The target is a DUF86 domain-containing protein from Hymenobacter.

Target sequence: MHIRDEVLFLQRCRSAYELGTIIHDETLSRAVVRSLEIIGEATKHVPLAWRDAYSQVQWKGIAGIRDRMIHHYFDIDFEIVAAVLENDLDTLGKTVALMLSELIDNPLHFS

Starting nanobody (VHH) sequence, with both chains numbered sequentially: QVQLQESGGGSVQPGGSLTLSCAASGYTPGILLVGWFRQAPGKENEGVAAIRIPGGTTTYADSVKGRFTISRDNAKDTVYLRMNSLKPEDTAIYYCASRTVSPRPVSIEKYWGQGTQVTVSS

Backbone model:
Amino acid sequence: MHIRDEVLFLQRCRSAYELGTIIHDETLSRAVVRSLEIIGEATKHVPLAWRDAYSQVQWKGIAGIRDRMIHHYFDIDFEIVAAVLENDLDTLGKTVALMLSELIDNPLHFS
Amino acid sequence: QVQLQESGGGSVQPGGSLTLSCAASGYTPGILLVGWFRQAPGKENEGVAAIRIPGGTTTYADSVKGRFTISRDNAKDTVYLRMNSLKPEDTAIYYCASRTVSPRPVSIEKYWGQGTQVTVSS
């Protein structure tokens, strides 16, 4: 699942670098923005029933993240980027892990 | 919270048919999976059939494949177990159960109905 891979990457970046370093390094900032775009697009493909069930995630905001962080003339709003990295990323990661675990759990076993 | 209510149980002769219903109420958007389980006296609880609410994928125990069908009403809050070619060994209390996302705190929770008796005898 693309969302899990991107969340793991972003968590590694957050752990390895200060936010200021991420924002000001051309390579890191481009990688982070690209990962958030991939997450936003992939979120649109999560079935509505799953998004409704896992309501702790701000699905609408994540699905629209490109529009939220990229302004006219492709200026990037790094305050949005920082907010997602600090406030939304871990909840999304935990939620995707629960979704994947549910998909592989034996449907005929309620332990 | 989710509340599950079974109905449709009863007595039938071998070879007969019954359809069980499981009506869900409460926080039904969180339901991910509904299953039917059965327990005969002195035996362990056995998973019979399940349906994943997203996608509609069905799973059956080997002991009921080809005889039982699990399905879901398009209205989305009722799940059915159609039982055909019933045998005496199908006699049990049948339980509807769900795996459901609880949003605060986030977790997978399990909810059980009260059960409905199915008896297959001459």

All structures and all shifts in binding described here are computational predictions that have not been checked experimentally.

## Mutant 1: L32E and R52K

In the binder, Leu32 of CDR1 packs against target Tyr54 and Glu102, while Arg52 of CDR2 forms a salt bridge with that glutamate and hydrogen-bonds to the target backbone at Glu102 and Asp105. With L32E and R52K, the design ranks lower than the start, which remains the running best. No reliable pose emerges. A new carboxylate may repel target Glu102, and lysine may be unable to reproduce arginine's spread of hydrogen bonds.

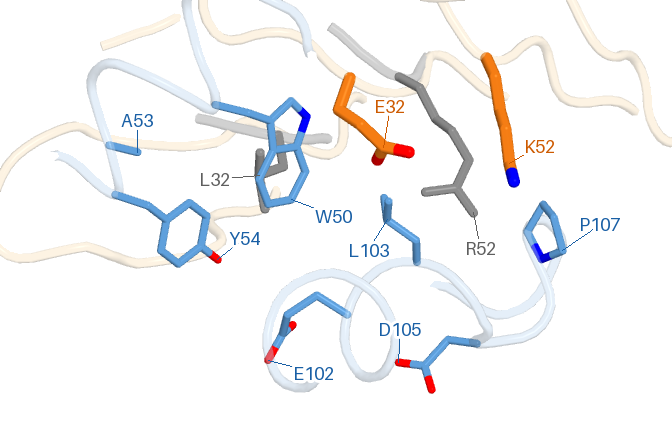
L32E and R52K, with old side chains in gray, new ones in orange, and target residues including Tyr54, Glu102 and Asp105 in blue. In every panel, a dashed line is a polar contact in that particular model; only those that persist from model to model count as bonds in the text.

## Mutant 2: S98D and R99F

Both mutations fall in CDR3. Ser98 grazes target Phe110, whereas Arg99 packs against it, pairs with target Glu102 and hydrogen-bonds to the backbone of target His109. The combination is predicted to weaken binding greatly, and the mutant cannot be placed with confidence. Phenylalanine cannot supply arginine's polar bonds, a plausible cause, though the added aspartate may contribute.

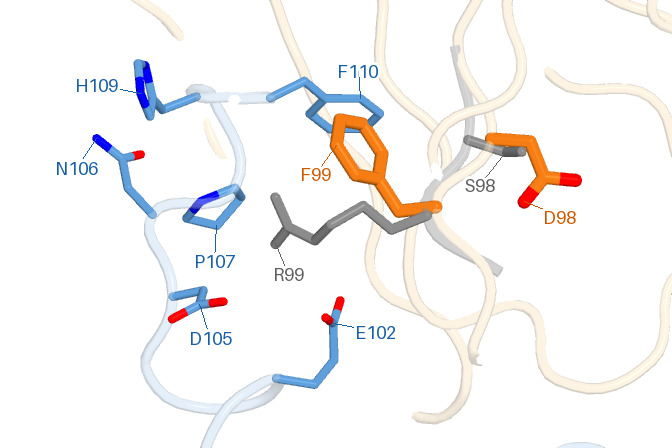
S98D and R99F laid onto the earlier design's pose, near target Glu102, His109 and Phe110.

## Mutant 3: V101L

Val101 in CDR3 rests against target Ala53 and Tyr54. Lengthening it to leucine is predicted to be neutral, and valine stays. Leucine packs against target Tyr54 alone, suggesting some tolerance in how a hydrophobic side chain meets this patch.

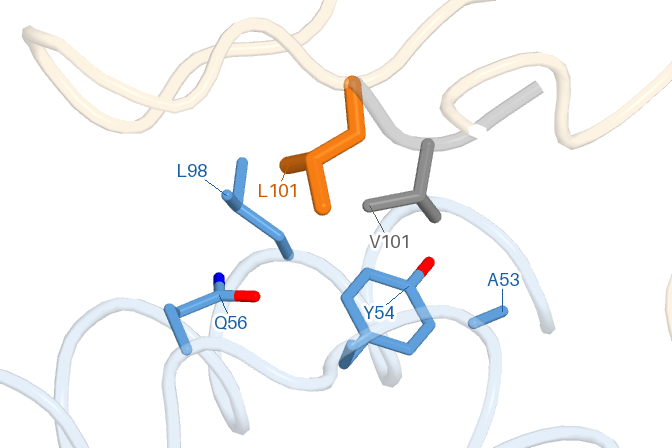
V101L beside target Ala53, Tyr54, Gln56 and Leu98.

## Mutant 4: K110V

The binder's Lys110, in CDR3, lies against target Phe110 and hydrogen-bonds to the backbone of target Ser111. K110V ranks worse than the running best. Its pose is uncertain, but a short, branched valine probably lacks the reach and polar tip with which lysine engages the target's tail.

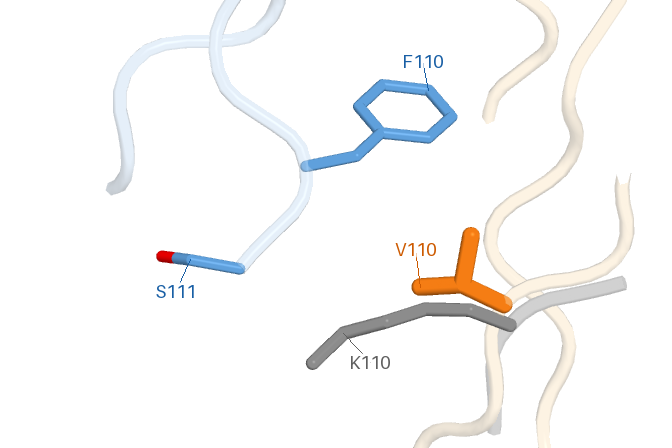
The binder's K110V beside target Phe110 and Ser111.

## Mutant 5: Y27Q and G30D

In CDR1, Tyr27 and Gly30 make only glancing contact with target Ser55 and Ala53, respectively. Together, Y27Q and G30D are predicted to impair binding. There is no dependable pose, and such light contacts explain little. The loop's shape may rely on the aromatic ring or on glycine's backbone freedom.

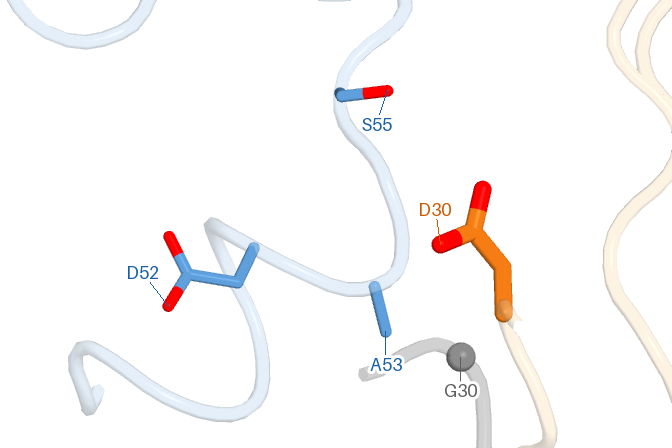
G30D near target Asp52, Ala53 and Ser55.

## Mutant 6: P105K

Pro105 in CDR3 has no stable contact with the target. P105K ranks higher and becomes the running best. Lysine makes no lasting contact either, so direct interactions do not explain the gain. Removing proline may let the loop settle differently, or the positive charge may suit a target that is acidic overall.

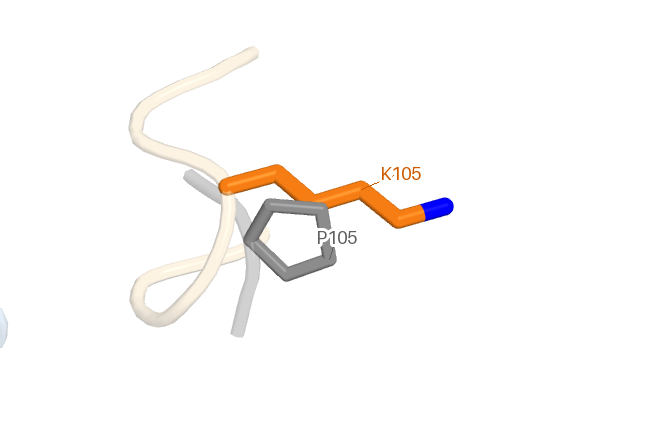
P105K, with no target residue close enough to be drawn.

## Mutant 7: K105G

K105G strips the side chain from the binder's new Lys105, which sits clear of the target. The mutation is predicted to be deleterious, so lysine is kept. Glycine only brushes target Gln56 and Leu98. Meanwhile, binder Pro103 loses its packing against target Gln56, and binder Val106 loses target Gln56 and Lys94. Position 105 seems to act through its neighbors, which a flexible glycine may hold in place less well.

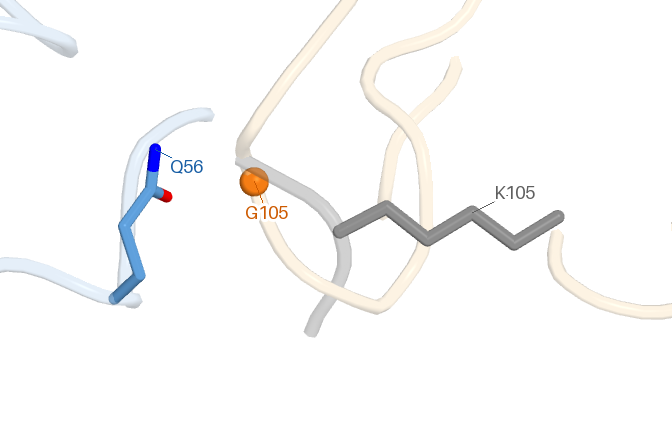
K105G near target Gln56.

## Mutant 8: P29L and S98I

Pro29 in CDR1 lightly touches target Asp52 and Ala53, and Ser98 in CDR3 skims target Phe110. Making both bulkier with P29L and S98I gives a design that ranks lower. Leu29 has no steady partner, and Ile98 still only skims the ring. Binder Leu32 loses target Trp50, while binder Arg99 loses its packing against target Glu102 and its bond to the backbone of target Asn106. The extra bulk may displace useful neighbors.

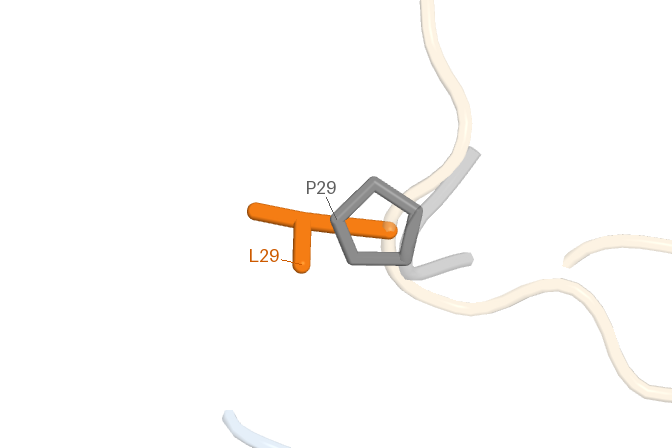
P29L with the old binder laid onto the new pose and no target residue near enough to draw.

## Mutant 9: A50V and R99F

Ala50 in CDR2 sits against target Pro107. Binder Arg99 packs against target Glu102 and Phe110, forms the salt bridge, and bonds to the target backbone at Asn106 and His109. A50V with R99F ranks far worse and yields no trustworthy pose. Two large setbacks sharing R99F point toward the arginine, although neither isolates it and valine could also crowd target Pro107.

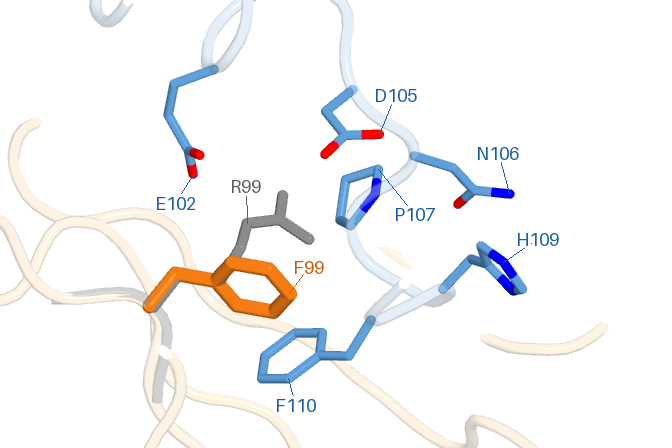
R99F laid onto the earlier design's pose, near target Glu102, Asn106, His109 and Phe110.

## Mutant 10: L33Y and R99N

Leu33 in CDR1 contacts target Pro107 and Phe110, and binder Arg99 links target Glu102 to the same tail. Combining L33Y and R99N is predicted to weaken binding. Tyr33 retains only target Phe110, and Asn99 only a hydrogen bond to target Glu102. Binder Lys110 gains packing against target Ser111, but binder Leu32 loses target Trp50. A short, neutral asparagine probably cannot span helix and tail, and tyrosine may fit less snugly than leucine.

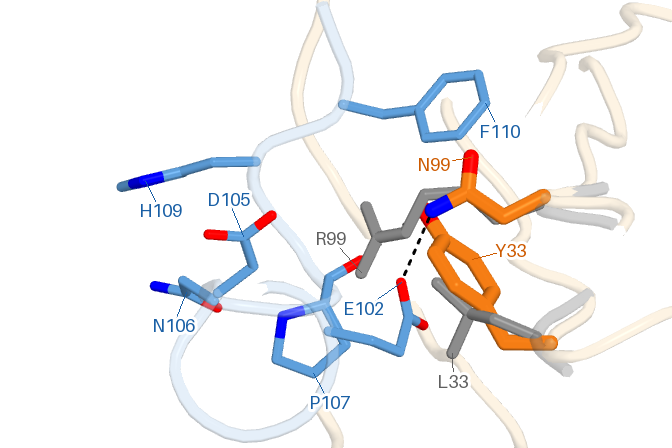
L33Y and R99N among target Glu102, Pro107 and Phe110.

## Mutant 11: P29R and I108P

Binder Pro29 lies at the fringe of target Asp52 and Ala53, while Ile108 in CDR3 packs against target Leu98. P29R with I108P is predicted to be strongly deleterious. The binding geometry is unresolved. Proline could distort CDR3 and sacrifice a hydrophobic contact, but the arginine's share cannot be separated.

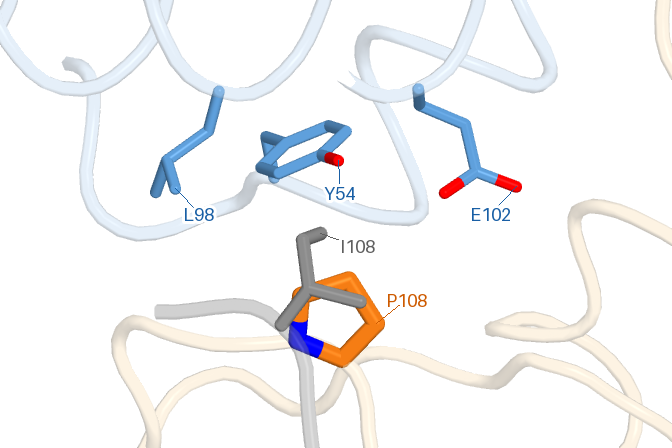
I108P near target Tyr54, Leu98 and Glu102.

## Mutant 12: G30P and L33I

In CDR1, G30P stiffens a position that grazes target Ala53, and L33I moves the branch point of the side chain lying against target Pro107 and Phe110. The mutant ranks far lower. Ile33 keeps both partners and Pro30 now packs against target Ala53, but other contacts disappear: binder Tyr27's hydrogen bond to target Ser55, binder Arg52's salt bridge with target Glu102, and binder Pro103's packing against target Gln56. A reshaped CDR1 may shift how the whole nanobody sits.

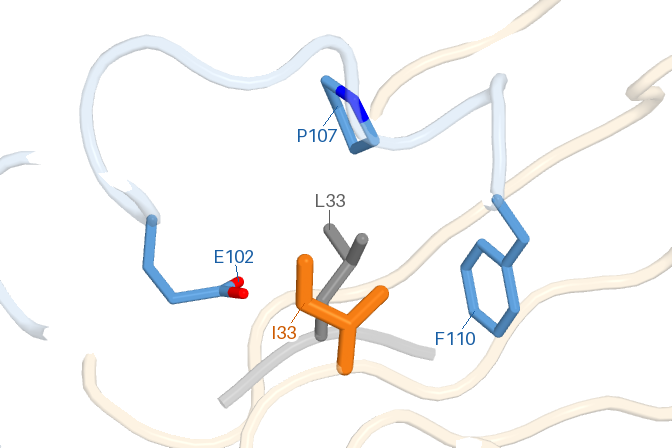
L33I beside target Glu102, Pro107 and Phe110.

## Mutant 13: Y27F and L33F

In the running best, binder Tyr27 hydrogen-bonds to target Ser55 and the backbone of target Asp52, and binder Leu33 still meets target Pro107 and Phe110. Y27F and L33F together are predicted to impair binding severely. No convincing pose is found. Losing the tyrosine hydroxyl, forcing a ring into leucine's space, or both could be responsible.

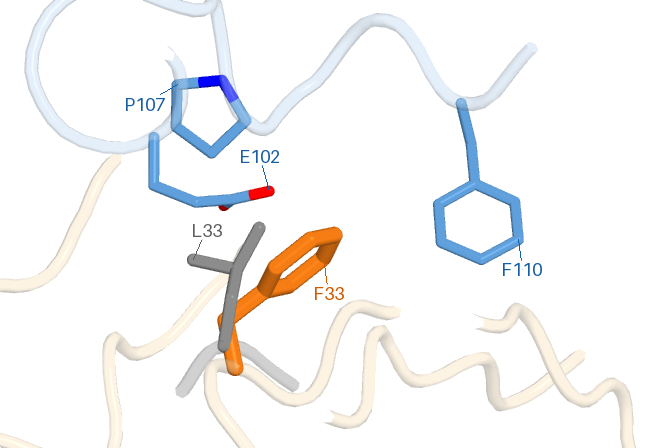
L33F with target Glu102, Pro107 and Phe110.

## Mutant 14: P29N and G55E

Pro29 in CDR1 brushes target Asp52 and Ala53, and Gly55 in CDR2 has no consistent target contact. P29N with G55E is predicted to improve binding, and both are carried forward. Asn29 touches the same residues just as lightly, while Glu55 hydrogen-bonds to target Trp50 and binder Val101 loses target Ala53. The indole NH is a natural partner for a carboxylate, which may explain the gain, though removing proline could also relax CDR1.

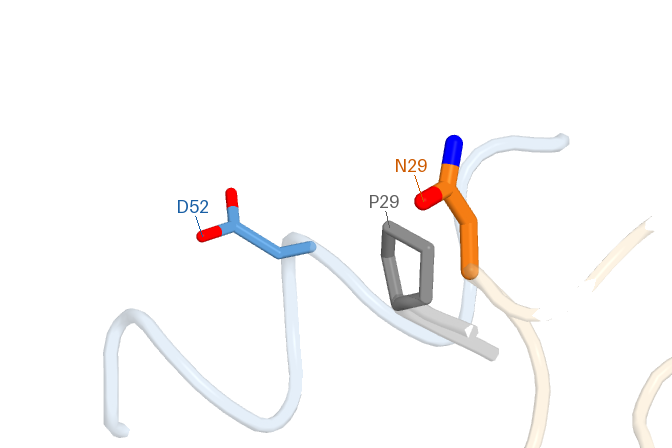
P29N beside target Asp52.

## Mutant 15: V106W

Val106 in CDR3 packs against target Gln56 and Lys94. With V106W alone, the design ranks far worse. Tryptophan keeps both partners and adds target Thr91, so the contacts do not account for the drop. The large ring may be hard to accommodate against the helix without straining the loop.

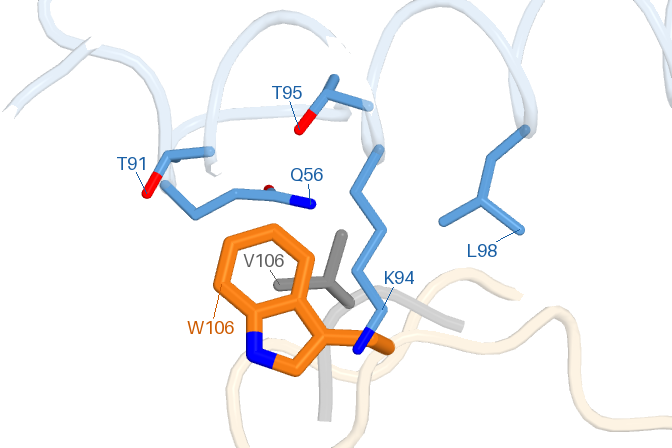
V106W among target Gln56, Thr91, Lys94, Thr95 and Leu98.

## Mutant 16: P54I and S102N

Pro54 in CDR2 rests on target Ala49 and Trp50, while Ser102 in CDR3 makes no stable contact. P54I with S102N ranks better and becomes the running best. Ile54 keeps the same partners, and Asn102 remains unengaged. Binder Tyr27 and Arg52 gain hydrogen bonds to the target backbone at Ala53 and Asp105, respectively, and binder Val101 regains target Ala53. Binder Glu55 loses its hydrogen bond to target Trp50, so that bond appears dispensable. Isoleucine may seat CDR2 better on this hydrophobic patch, but neither mutation is tested alone.

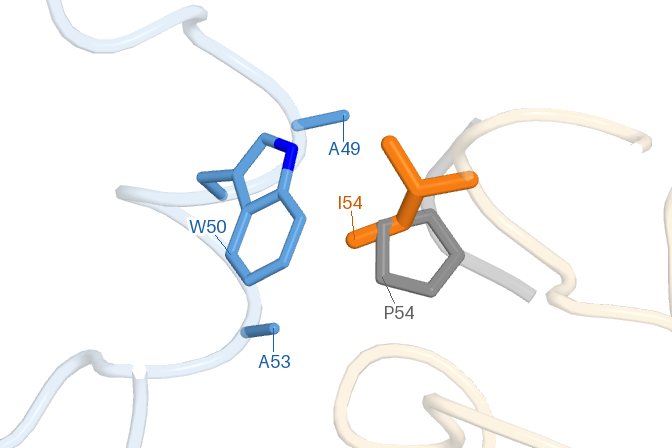
P54I beside target Ala49, Trp50 and Ala53.

## Mutant 17: T59Q

Thr59 in CDR2 lies against target Pro107 and Leu108. T59Q ranks about level with the running best, which keeps threonine. Glutamine packs against the same pair, and its longer polar side chain apparently adds little beside these nonpolar residues.

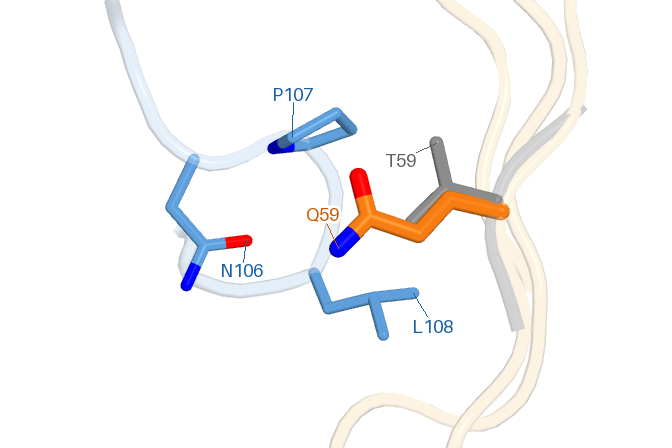
T59Q near target Asn106, Pro107 and Leu108.

## Mutant 18: S107F and I108V

In CDR3, Ser107 just reaches target Leu98, and Ile108 packs against target Leu98 and Glu102. S107F with I108V is predicted to weaken binding. Phe107 still only grazes the leucine, Val108 keeps only the glutamate, and binder Arg52 loses its salt bridge with target Glu102. Shortening isoleucine may remove packing that the neighboring ring does not replace.

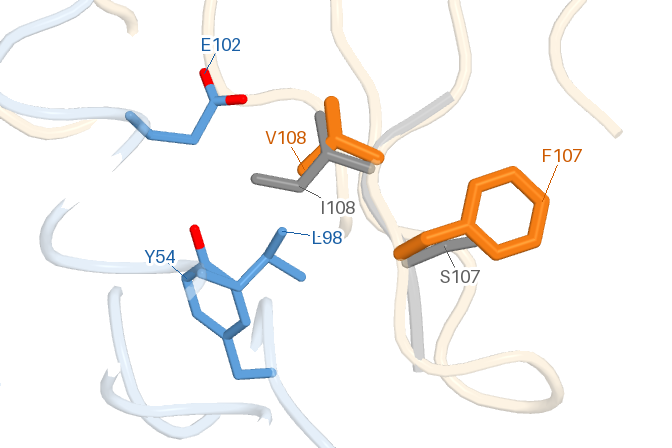
S107F and I108V near target Tyr54, Leu98 and Glu102.

## Mutant 19: E55Y and V106N

Binder Glu55 now packs against target Trp50, and binder Val106 against target Gln56 and Lys94. The mutant carrying E55Y and V106N ranks lower and is not kept. Tyr55 both packs against and hydrogen-bonds to target Trp50. Asn106 retains valine's packing and adds hydrogen bonds to target Gln56 and Thr95, plus one through its own backbone to target Lys94. These richer contacts do not explain the result, although the new bonds may not repay the cost of taking polar groups out of water.

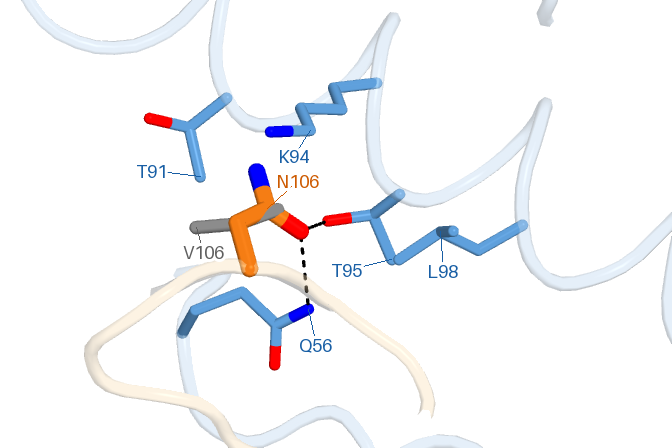
V106N among target Gln56, Lys94 and Thr95.

## The overall best design

Mutant 16 is the overall best, carrying P29N, P54I, G55E, S102N and P105K. It ranks far higher than the start, and its interface is predicted with confidence.

Final sequence: QVQLQESGGGSVQPGGSLTLSCAASGYTNGILLVGWFRQAPGKENEGVAAIRIIEGTTTYADSVKGRFTISRDNAKDTVYLRMNSLKPEDTAIYYCASRTVNPRKVSIEKYWGQGTQVTVSS

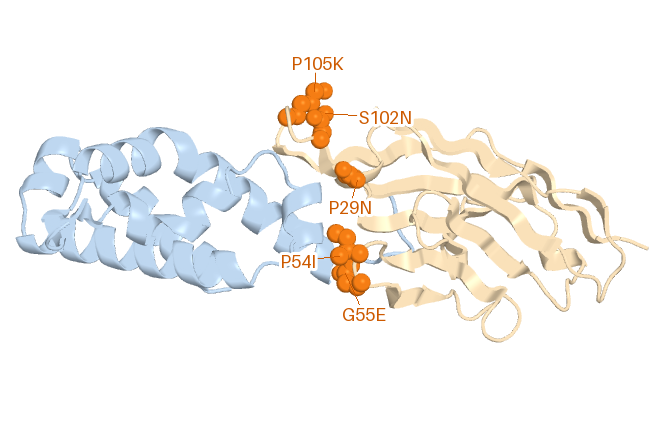
The whole final complex, with the target in pale blue, the binder in pale orange, and side chains that differ from the start as orange spheres.

## What this target wants from a binder

The predictions favor a binder that holds both target Glu102 and the C-terminal tail beyond it. Binder Arg52 and Arg99 each pair with that glutamate while hydrogen-bonding to the target backbone, a job suited to arginine's length and charge. Binder Leu33, Ala50, Thr59, Ala97 and Lys110, with framework Phe37 and Trp112, pack around target Pro107, Leu108 and Phe110. Every mutant that alters binder Leu33, Arg52 or Arg99 ranks lower, although each includes a second mutation. Lysine is favored over valine at binder position 110, while position 59 accepts threonine or glutamine.

Along the target helices and adjoining loop, the predictions favor medium-sized aliphatic side chains on the binder: Leu32, Ile54, valine or leucine at 101, Val106 and Ile108. Binder Tyr27 adds hydrogen bonds at the edge. The predicted gains arise around the periphery, and each includes replacing a proline. Only P105K is isolated, however, and other replacements of binder Pro29 appear in lower-ranking mutants, so proline removal is no general rule.

The predictions disfavor glycine at binder position 105 and tryptophan at 106. With less certainty, since the mutations come in pairs, they also disfavor an acidic residue beside target Glu102, aromatic rings at binder positions 33 and 99, and new prolines at 30 or 108. Extra contacts alone are a poor guide, as both mutants that add them at binder position 106 rank lower.